Reshaping a nanobody against a Campylobacter lipoprotein carrier

The starting design is a nanobody of 121 residues, modelled with its CDR3 loop resting against hydrophobic side chains of the outer-membrane lipoprotein carrier protein of Campylobacter jejuni. All structures and binding effects here are computed, not measured.

Starting design: EVQLVESGGGLVQPGGSLRLSCAASGFSLRSSYIIGWVRRAPGKGEELVAYIRFSNGKTDYADSVKGRFTISADISKNTAYLQMNSLRVEDTAVYYCAKILTLPFFTDFHWGQGTLVTVSS

Target: LDLNFNTFSSNFTQIVKSKNSTLSYSGHFILSKDQAYWSYDTPSKKEIYINKNQVTIVEHDLEQVIFSHLDNIPNLNEIFKKASLIDKDKLVAKYDNINYTIKLNQEQIQSISYKDEFENDVIINLNNQIKNPKINSDVFKAKIPQNYDIVR

Predicted complex (target, then binder):
Amino acid sequence: LDLNFNTFSSNFTQIVKSKNSTLSYSGHFILSKDQAYWSYDTPSKKEIYINKNQVTIVEHDLEQVIFSHLDNIPNLNEIFKKASLIDKDKLVAKYDNINYTIKLNQEQIQSISYKDEFENDVIINLNNQIKNPKINSDVFKAKIPQNYDIVR
Amino acid sequence: EVQLVESGGGLVQPGGSLRLSCAASGFSLRSSYIIGWVRRAPGKGEELVAYIRFSNGKTDYADSVKGRFTISADISKNTAYLQMNSLRVEDTAVYYCAKILTLPFFTDFHWGQGTLVTVSS
Repeated sequence: LDLNFNTFSSNFTQIVKSKNSTLSYSGHFILSKDQAYWSYDTPSKKEIYINKNQVTIVEHDLEQVIFSHLDNIPNLNEIFKKASLIDKDKLVAKYDNINYTIKLNQEQIQSISYKDEFENDVIINLNNQIKNPKINSDVFKAKIPQNYDIVR
Repeated sequence: EVQLVESGGGLVQPGGSLRLSCAASGFSLRSSYIIGWVRRAPGKGEELVAYIRFSNGKTDYADSVKGRFTISADISKNTAYLQMNSLRVEDTAVYYCAKILTLPFFTDFHWGQGTLVTVSS
């Protein structure tokens, strides 16, 4: 089973369960080896652009853009490189003290899940994934409408 | 450099009140996706007791503090607050202010030095 990719795309549903609430998000994402683009459609429209350690979050419902810098952002590719098969449809990976579970369905990724440092259960379900699609690199460049408030 | 400096802790009797402050420097609180308060009691793990998402003002609280604690912020002073009322002995902990950024695979926490709250008779 080869989970390596140069590019990867999928639709997703993300569920975050805390002890007080459950949040559900949906959208699509596109990855390269060192860049990521996430587009959230529900419950609010936002986009996340990750270029190495630079994160740009575009909150369309608020007409706001946030620029941030993070040191240790795992790419999905890096998580896959650390994954070990523990059942015919299940892999586990440890990256930066977080344990990830990857479930497969017919050699495609069904879900990726982990427990974060605050005990939230996170699961990302994938639909319509494509391994190594042709991607215009411009998708990873943030497109910021001129009327948005820029928050640095 | 990103810094968060907590203050306002101290010794208080049960039923009392304290207001914790979190002064941010090196970034604007508006640029924080989430600011939260985390506490660590002796011999226990970390508990996220309150948070605020600055972009929309949405707040949430742990069940253990709901109705007694209130998180707020003053953007002009670049400072977040935790108002703690009806304090109980089990609220005794070091309280940390945290800048929290949630990404699809990853949640980043940047923490201050903490301020000690002791609730005892």

Numbering is sequential along each chain and follows no antibody scheme. In CDR3, the binder's P104 and F105 both meet target W38, among other nonpolar residues. Binder framework residues V38 and L48 cover target F118, while CDR1 lies by the target's C-terminus. Each step makes substitutions in the baseline, the best design so far, and is compared with it.

What do Y33→A and T107→R do? Y33 in CDR1 only brushes target I66, and T107 in CDR3 grazes target D116. The variant is predicted to bind worse and is dropped. It has no reliable placement on the target, so contacts cannot explain the loss.

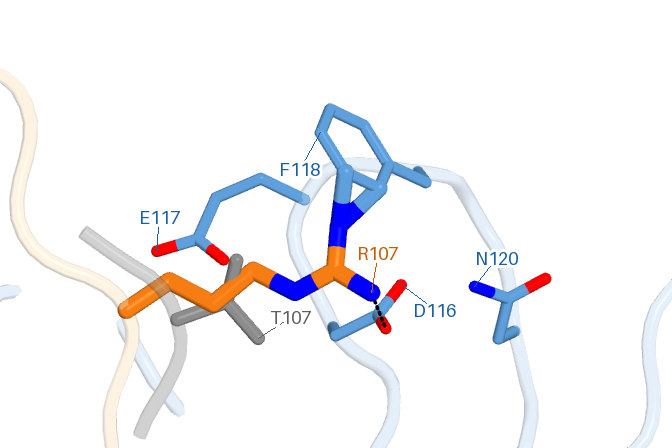
T107→R near target D116, E117 and F118, with the old side chain gray, the new one orange and target residues blue. Here and below, any dashes link polar atoms that lie close in one sampled model; some don't hold up in repeat predictions, and the text doesn't count them.

How does the design fare with S31→E, Y33→R and P104→L? S31 rests on target V151 and R152, and Y33 skims target I66. P104 fits against target W38, Y40 and I48, its backbone hydrogen-bonded to target Y114. Predicted binding is weaker, so the baseline stays. The new arrangement is uncertain. Proline's ring may help shape the loop, but its effect is not isolated.

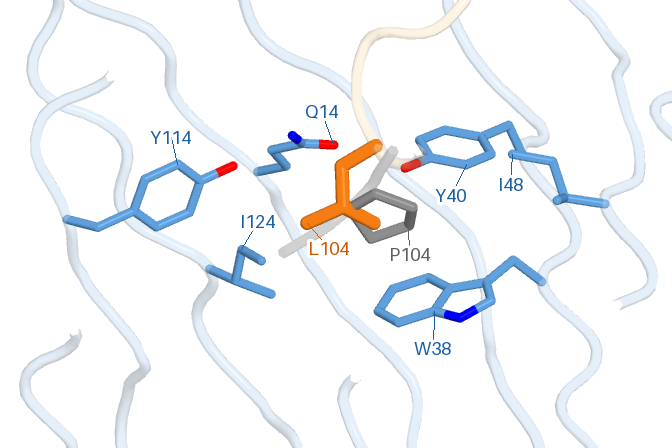
P104→L beside target W38, Y40, I48 and Y114.

What happens when F106→G and D108→A trim CDR3? F106 lies against target N72 and P74, and D108 against target L70. The pair is predicted to improve binding, and both are carried forward. The G106 backbone hydrogen-bonds to target Y114, and A108 touches target L70 and I73. L101 gains target V55 and I57, and F109 forms a backbone-to-backbone hydrogen bond with target D71. Glycine may let the loop settle, while alanine removes a charge from nonpolar surroundings.

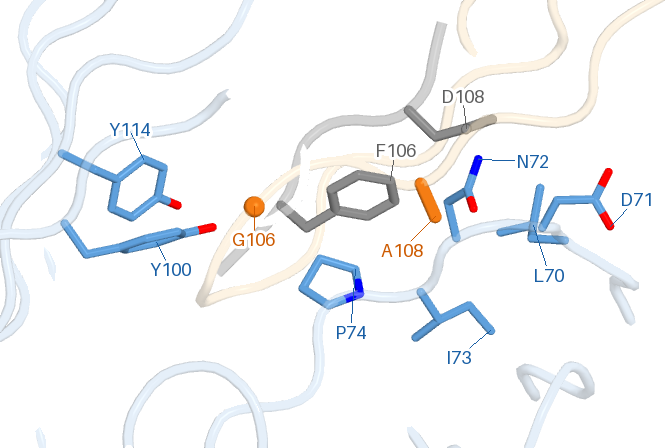
F106→G and D108→A with target L70, D71, I73, P74 and Y114.

Do S28→T, F105→L and A108→Y make a difference? S28 shares a backbone hydrogen bond with target R152, F105 nestles among target W38, L76, I112 and I124, and A108 meets target L70 and I73. Predicted affinity is about the same, and none is kept. Y108 adds target P74, but L105 loses target I112 and I124, and T28 lacks the backbone bond. Gains and losses may cancel.

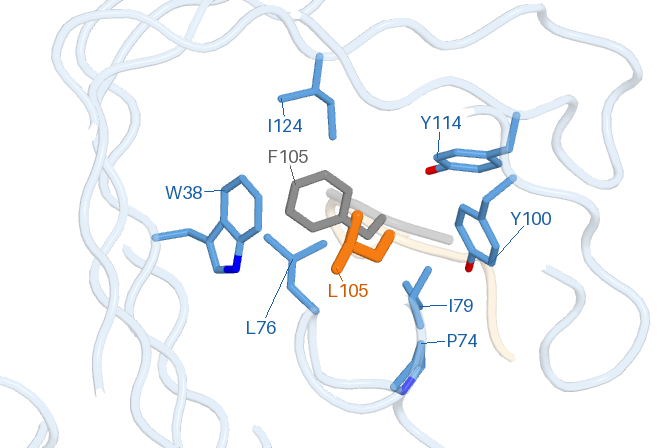
F105→L among target W38, L76, Y100 and I124.

What about K99→H and L103→D, both in CDR3? K99 hydrogen-bonds to target S68 and leans on target L70. L103 sits loosely near target I48, I50 and I73. The calculation strongly disfavors the pair, leaving the baseline unchanged. No dependable structure emerges, though aspartate would plausibly be costly to bury here, and histidine may lack lysine's reach.

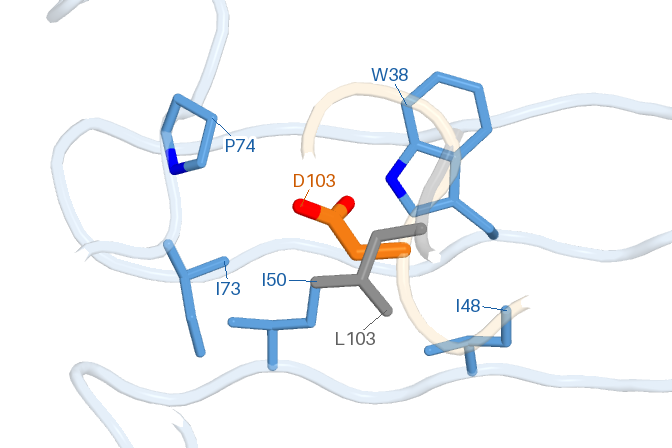
L103→D near target W38, I48, I50 and I73.

How does CDR3 respond to L103→I, G106→D and A108→D? L103 lightly touches target I48 and I50, G106 bonds to target Y114, and A108 contacts target L70 and I73. Predicted binding is far weaker, and all are discarded. The new contacts are unresolved. Added charge near hydrophobic residues and the loss of glycine's flexibility are both possible causes.

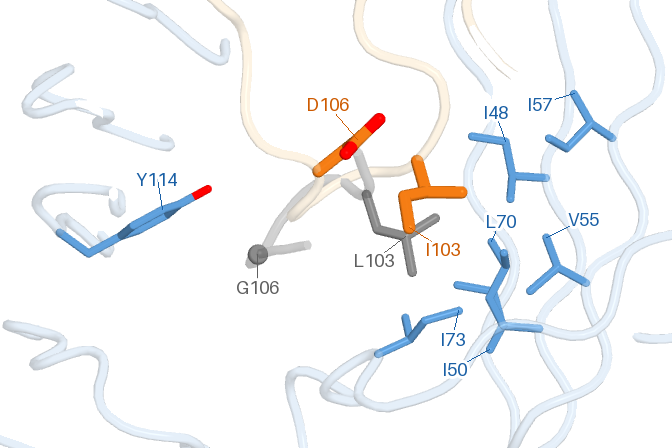
L103→I and G106→D with target I48, I50, L70 and Y114.

What follows from S28→W, P104→I and G106→Y? The S28 backbone pairs with target R152, P104 rests on target W38 and Y40, and the P104 and G106 backbones bond to target Y114. This variant is predicted to bind much worse and is set aside. It cannot be placed with confidence; perhaps the larger residues prevent CDR3 from making the same turn.

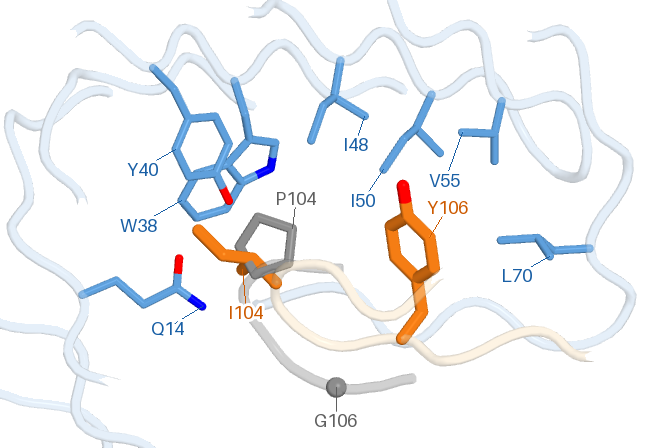
P104→I and G106→Y near target W38, Y40, I48 and L70.

Where do R53→K, L101→D and F105→L lead? R53 in CDR2 has no lasting target contact, L101 covers target V55, I57 and L70, and F105 reaches target W38, L76, I112 and I124. Predicted affinity is lower, so the baseline holds. D101 keeps only target L70, while L105 trades target I112 and I124 for P74, N75 and I79. Since F105→L also appeared in a neutral step, aspartate on a hydrophobic patch is the likelier cause.

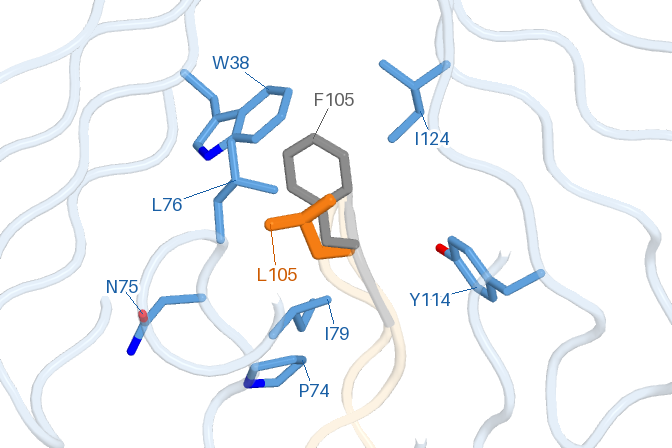
F105→L with target W38, P74, N75, L76 and I79.

What is the effect of S31→V and A108→Q? S31 has no steady partner in this baseline, and A108 sits against target L70 and I73. The pair is predicted to impair binding severely and is not kept. With no trustworthy pose, the cause is unclear. Size alone seems insufficient, because tyrosine at binder position 108 was tolerated earlier.

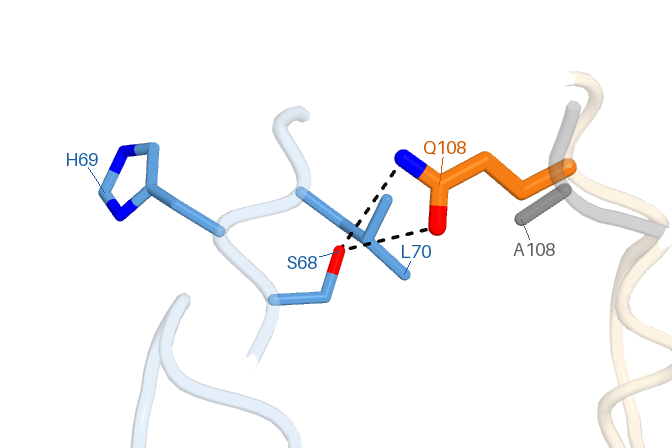
A108→Q near target S68, H69 and L70, with the old binder overlaid on the new pose.

How do S28→Q and P104→F compare with the baseline? S28 bonds to the backbone of target R152, and P104 contacts target W38, Y40 and Y114. Predicted affinity is far lower, and both are dropped. The binding geometry is uncertain, as in every variant replacing P104. That pattern suggests a structural role for proline, although other substitutions always accompany its loss.

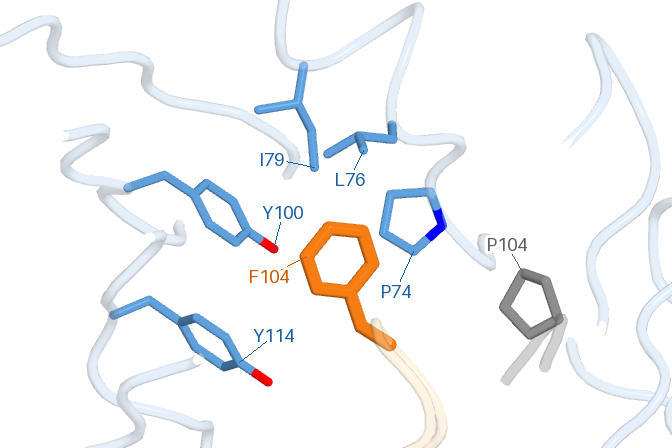
P104→F near target L76, Y100 and Y114, with the old binder superimposed on the new pose.

What comes of T102→W and A108→H in CDR3? T102 only grazes target F118, while A108 touches target L70 and I73. The pair is disfavored by the calculation, and the baseline remains. W102 reaches target Q14, Y40 and K46, but H108 loses target I73 and the binder shifts. I34 and Y51 leave target F118, and K99 loses its bond to target S68, which may outweigh the gains.

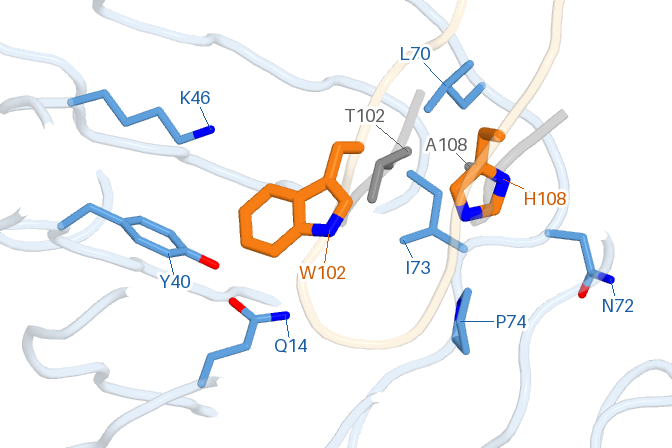
T102→W and A108→H with target Q14, Y40, K46, L70 and I73.

What changes with Y33→L, T107→S and A108→Y? Y33 now lies on target I66 and hydrogen-bonds to target S68. T107 skims target E117 and F118, and A108 meets target L70 and I73. The design is predicted to bind worse and is discarded. L33 contacts target I57 and I66, S107 meets target F118, and Y108 moves to target P74. F109 loses its backbone bond to target D71, suggesting a less well seated loop.

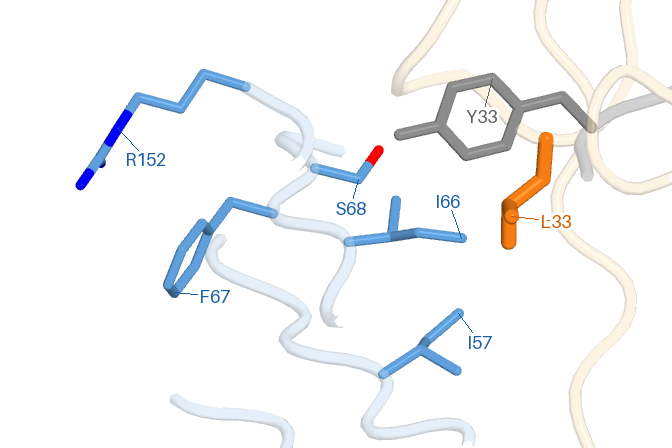
Y33→L beside target I57, I66 and S68.

How do Y51→W, T107→S and F109→Y play out? Y51 in CDR2 rests on target F118, T107 lightly contacts target E117 and F118, and F109 lies against target E117 while bonding to the backbone of target D71. Predicted binding is stronger, and all three join the baseline. W51 and Y109 preserve those contacts, S107 and Y109 hydrogen-bond to target E117, and L103 settles on target I48. Hydroxyl groups suit a carboxylate, a plausible source of the gain.

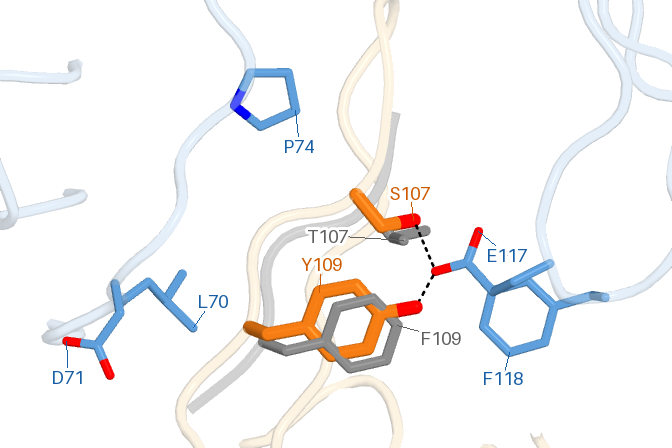
F109→Y and T107→S with target D71, E117 and F118.

What do S28→T, Y33→Q and S55→R bring? S28 pairs with the backbone of target R152, Y33 touches target I57 and I66, and S55 in CDR2 has no stable partner. The calculation favors this set, which is carried forward. T28 keeps the backbone pairing and adds a hydrogen bond to the main chain of target R152, while R55 forms a salt bridge with target E59. These polar links may more than offset Q33's lack of steady contact.

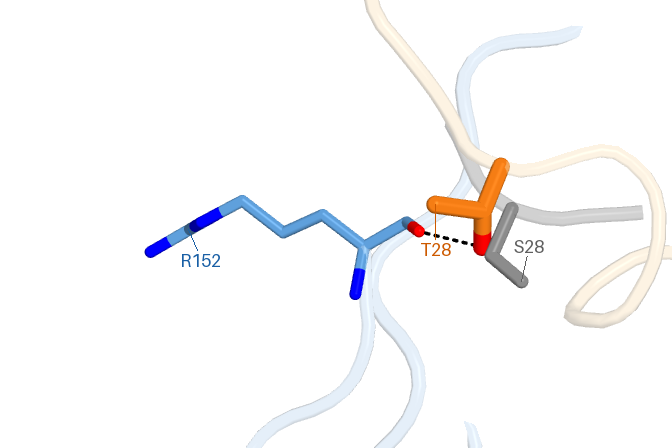
S28→T beside target R152.

What if CDR3 takes K99→M, L101→I and H110→I? K99 bonds to target S68, L101 touches target I57, and H110 bonds to target D71; each also contacts target L70. The variant is predicted to bind far worse, so the baseline stands. The binder shifts, all three positions leave target L70, and I101 and I110 meet target I66. T28 also loses its bonds to target R152. The polar side chains may have helped hold the loop in register.

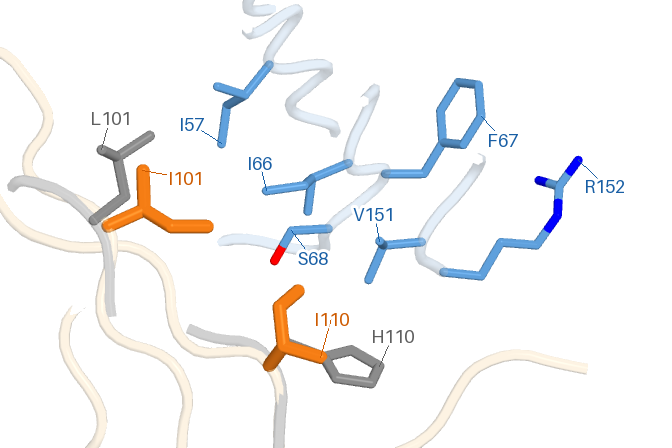
H110→I and L101→I near target I57, I66 and S68, with the old binder laid over the new pose.

How are T28→Y and S107→Y received? T28 hydrogen-bonds to target R152, and S107 to target E117. Predicted affinity is much lower, and neither is kept. Y28 retains only the backbone pairing, while Y107 gives up target E117 for I98, D116 and F118. The lost hydrogen bonds may matter, though Y107 makes a new one to target D116, and the contacts do not fully explain so large a drop.

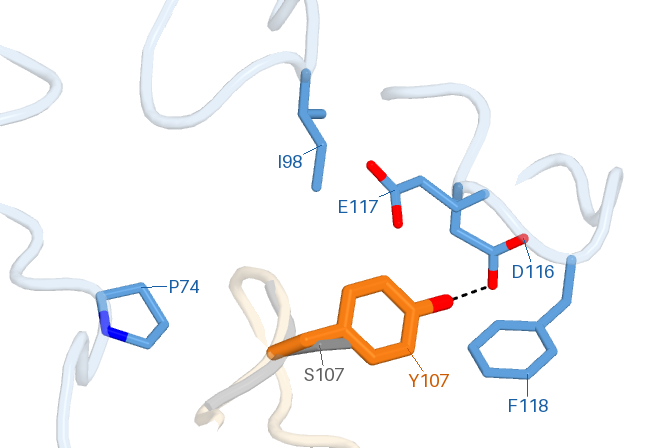
S107→Y among target I98, D116, E117 and F118.

The best design overall carries S28→T, Y33→Q, Y51→W, S55→R, F106→G, T107→S, D108→A and F109→Y. It is predicted to bind far better than the start, and its interface is modelled with confidence.

Final design: EVQLVESGGGLVQPGGSLRLSCAASGFTLRSSQIIGWVRRAPGKGEELVAWIRFRNGKTDYADSVKGRFTISADISKNTAYLQMNSLRVEDTAVYYCAKILTLPFGSAYHWGQGTLVTVSS

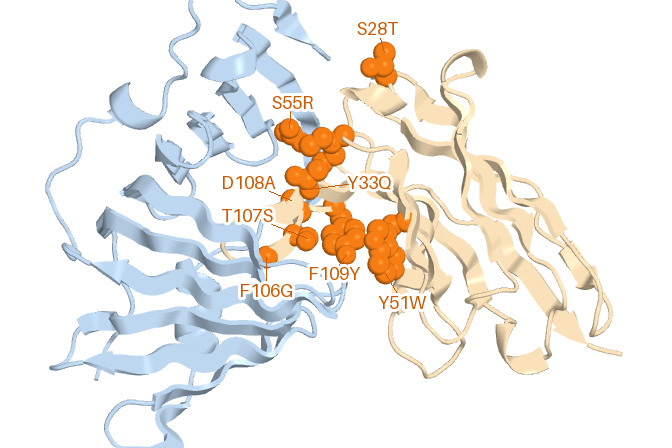
The final complex, with the target pale blue, the binder pale orange and side chains that differ from the start as orange spheres.

Because substitutions always come in groups, preferences at single positions are inferences. The predictions favor a hydrophobic CDR3 core: L101 on target I57 and L70, L103 on target I48 and I50, P104 on target W38, and F105 among target F29, W38, L76, I112 and I124. Small residues suit the stretch that follows, with G106 bonding to target Y114 and A108 fitting against target L70 and I73.

Around that core, the predictions favor hydroxyls at binder positions 107 and 109 for target E117, K99 and H110 for target S68 and D71, T28 for target R152, and R55 for target E59. Nonpolar binder residues, including I34, L48 and W51, cover target F118. The calculation disfavors designs that replace P104, put aspartate at 101, 103, 106 or 108, add bulk at 102 or 107, or make 99 and 110 nonpolar.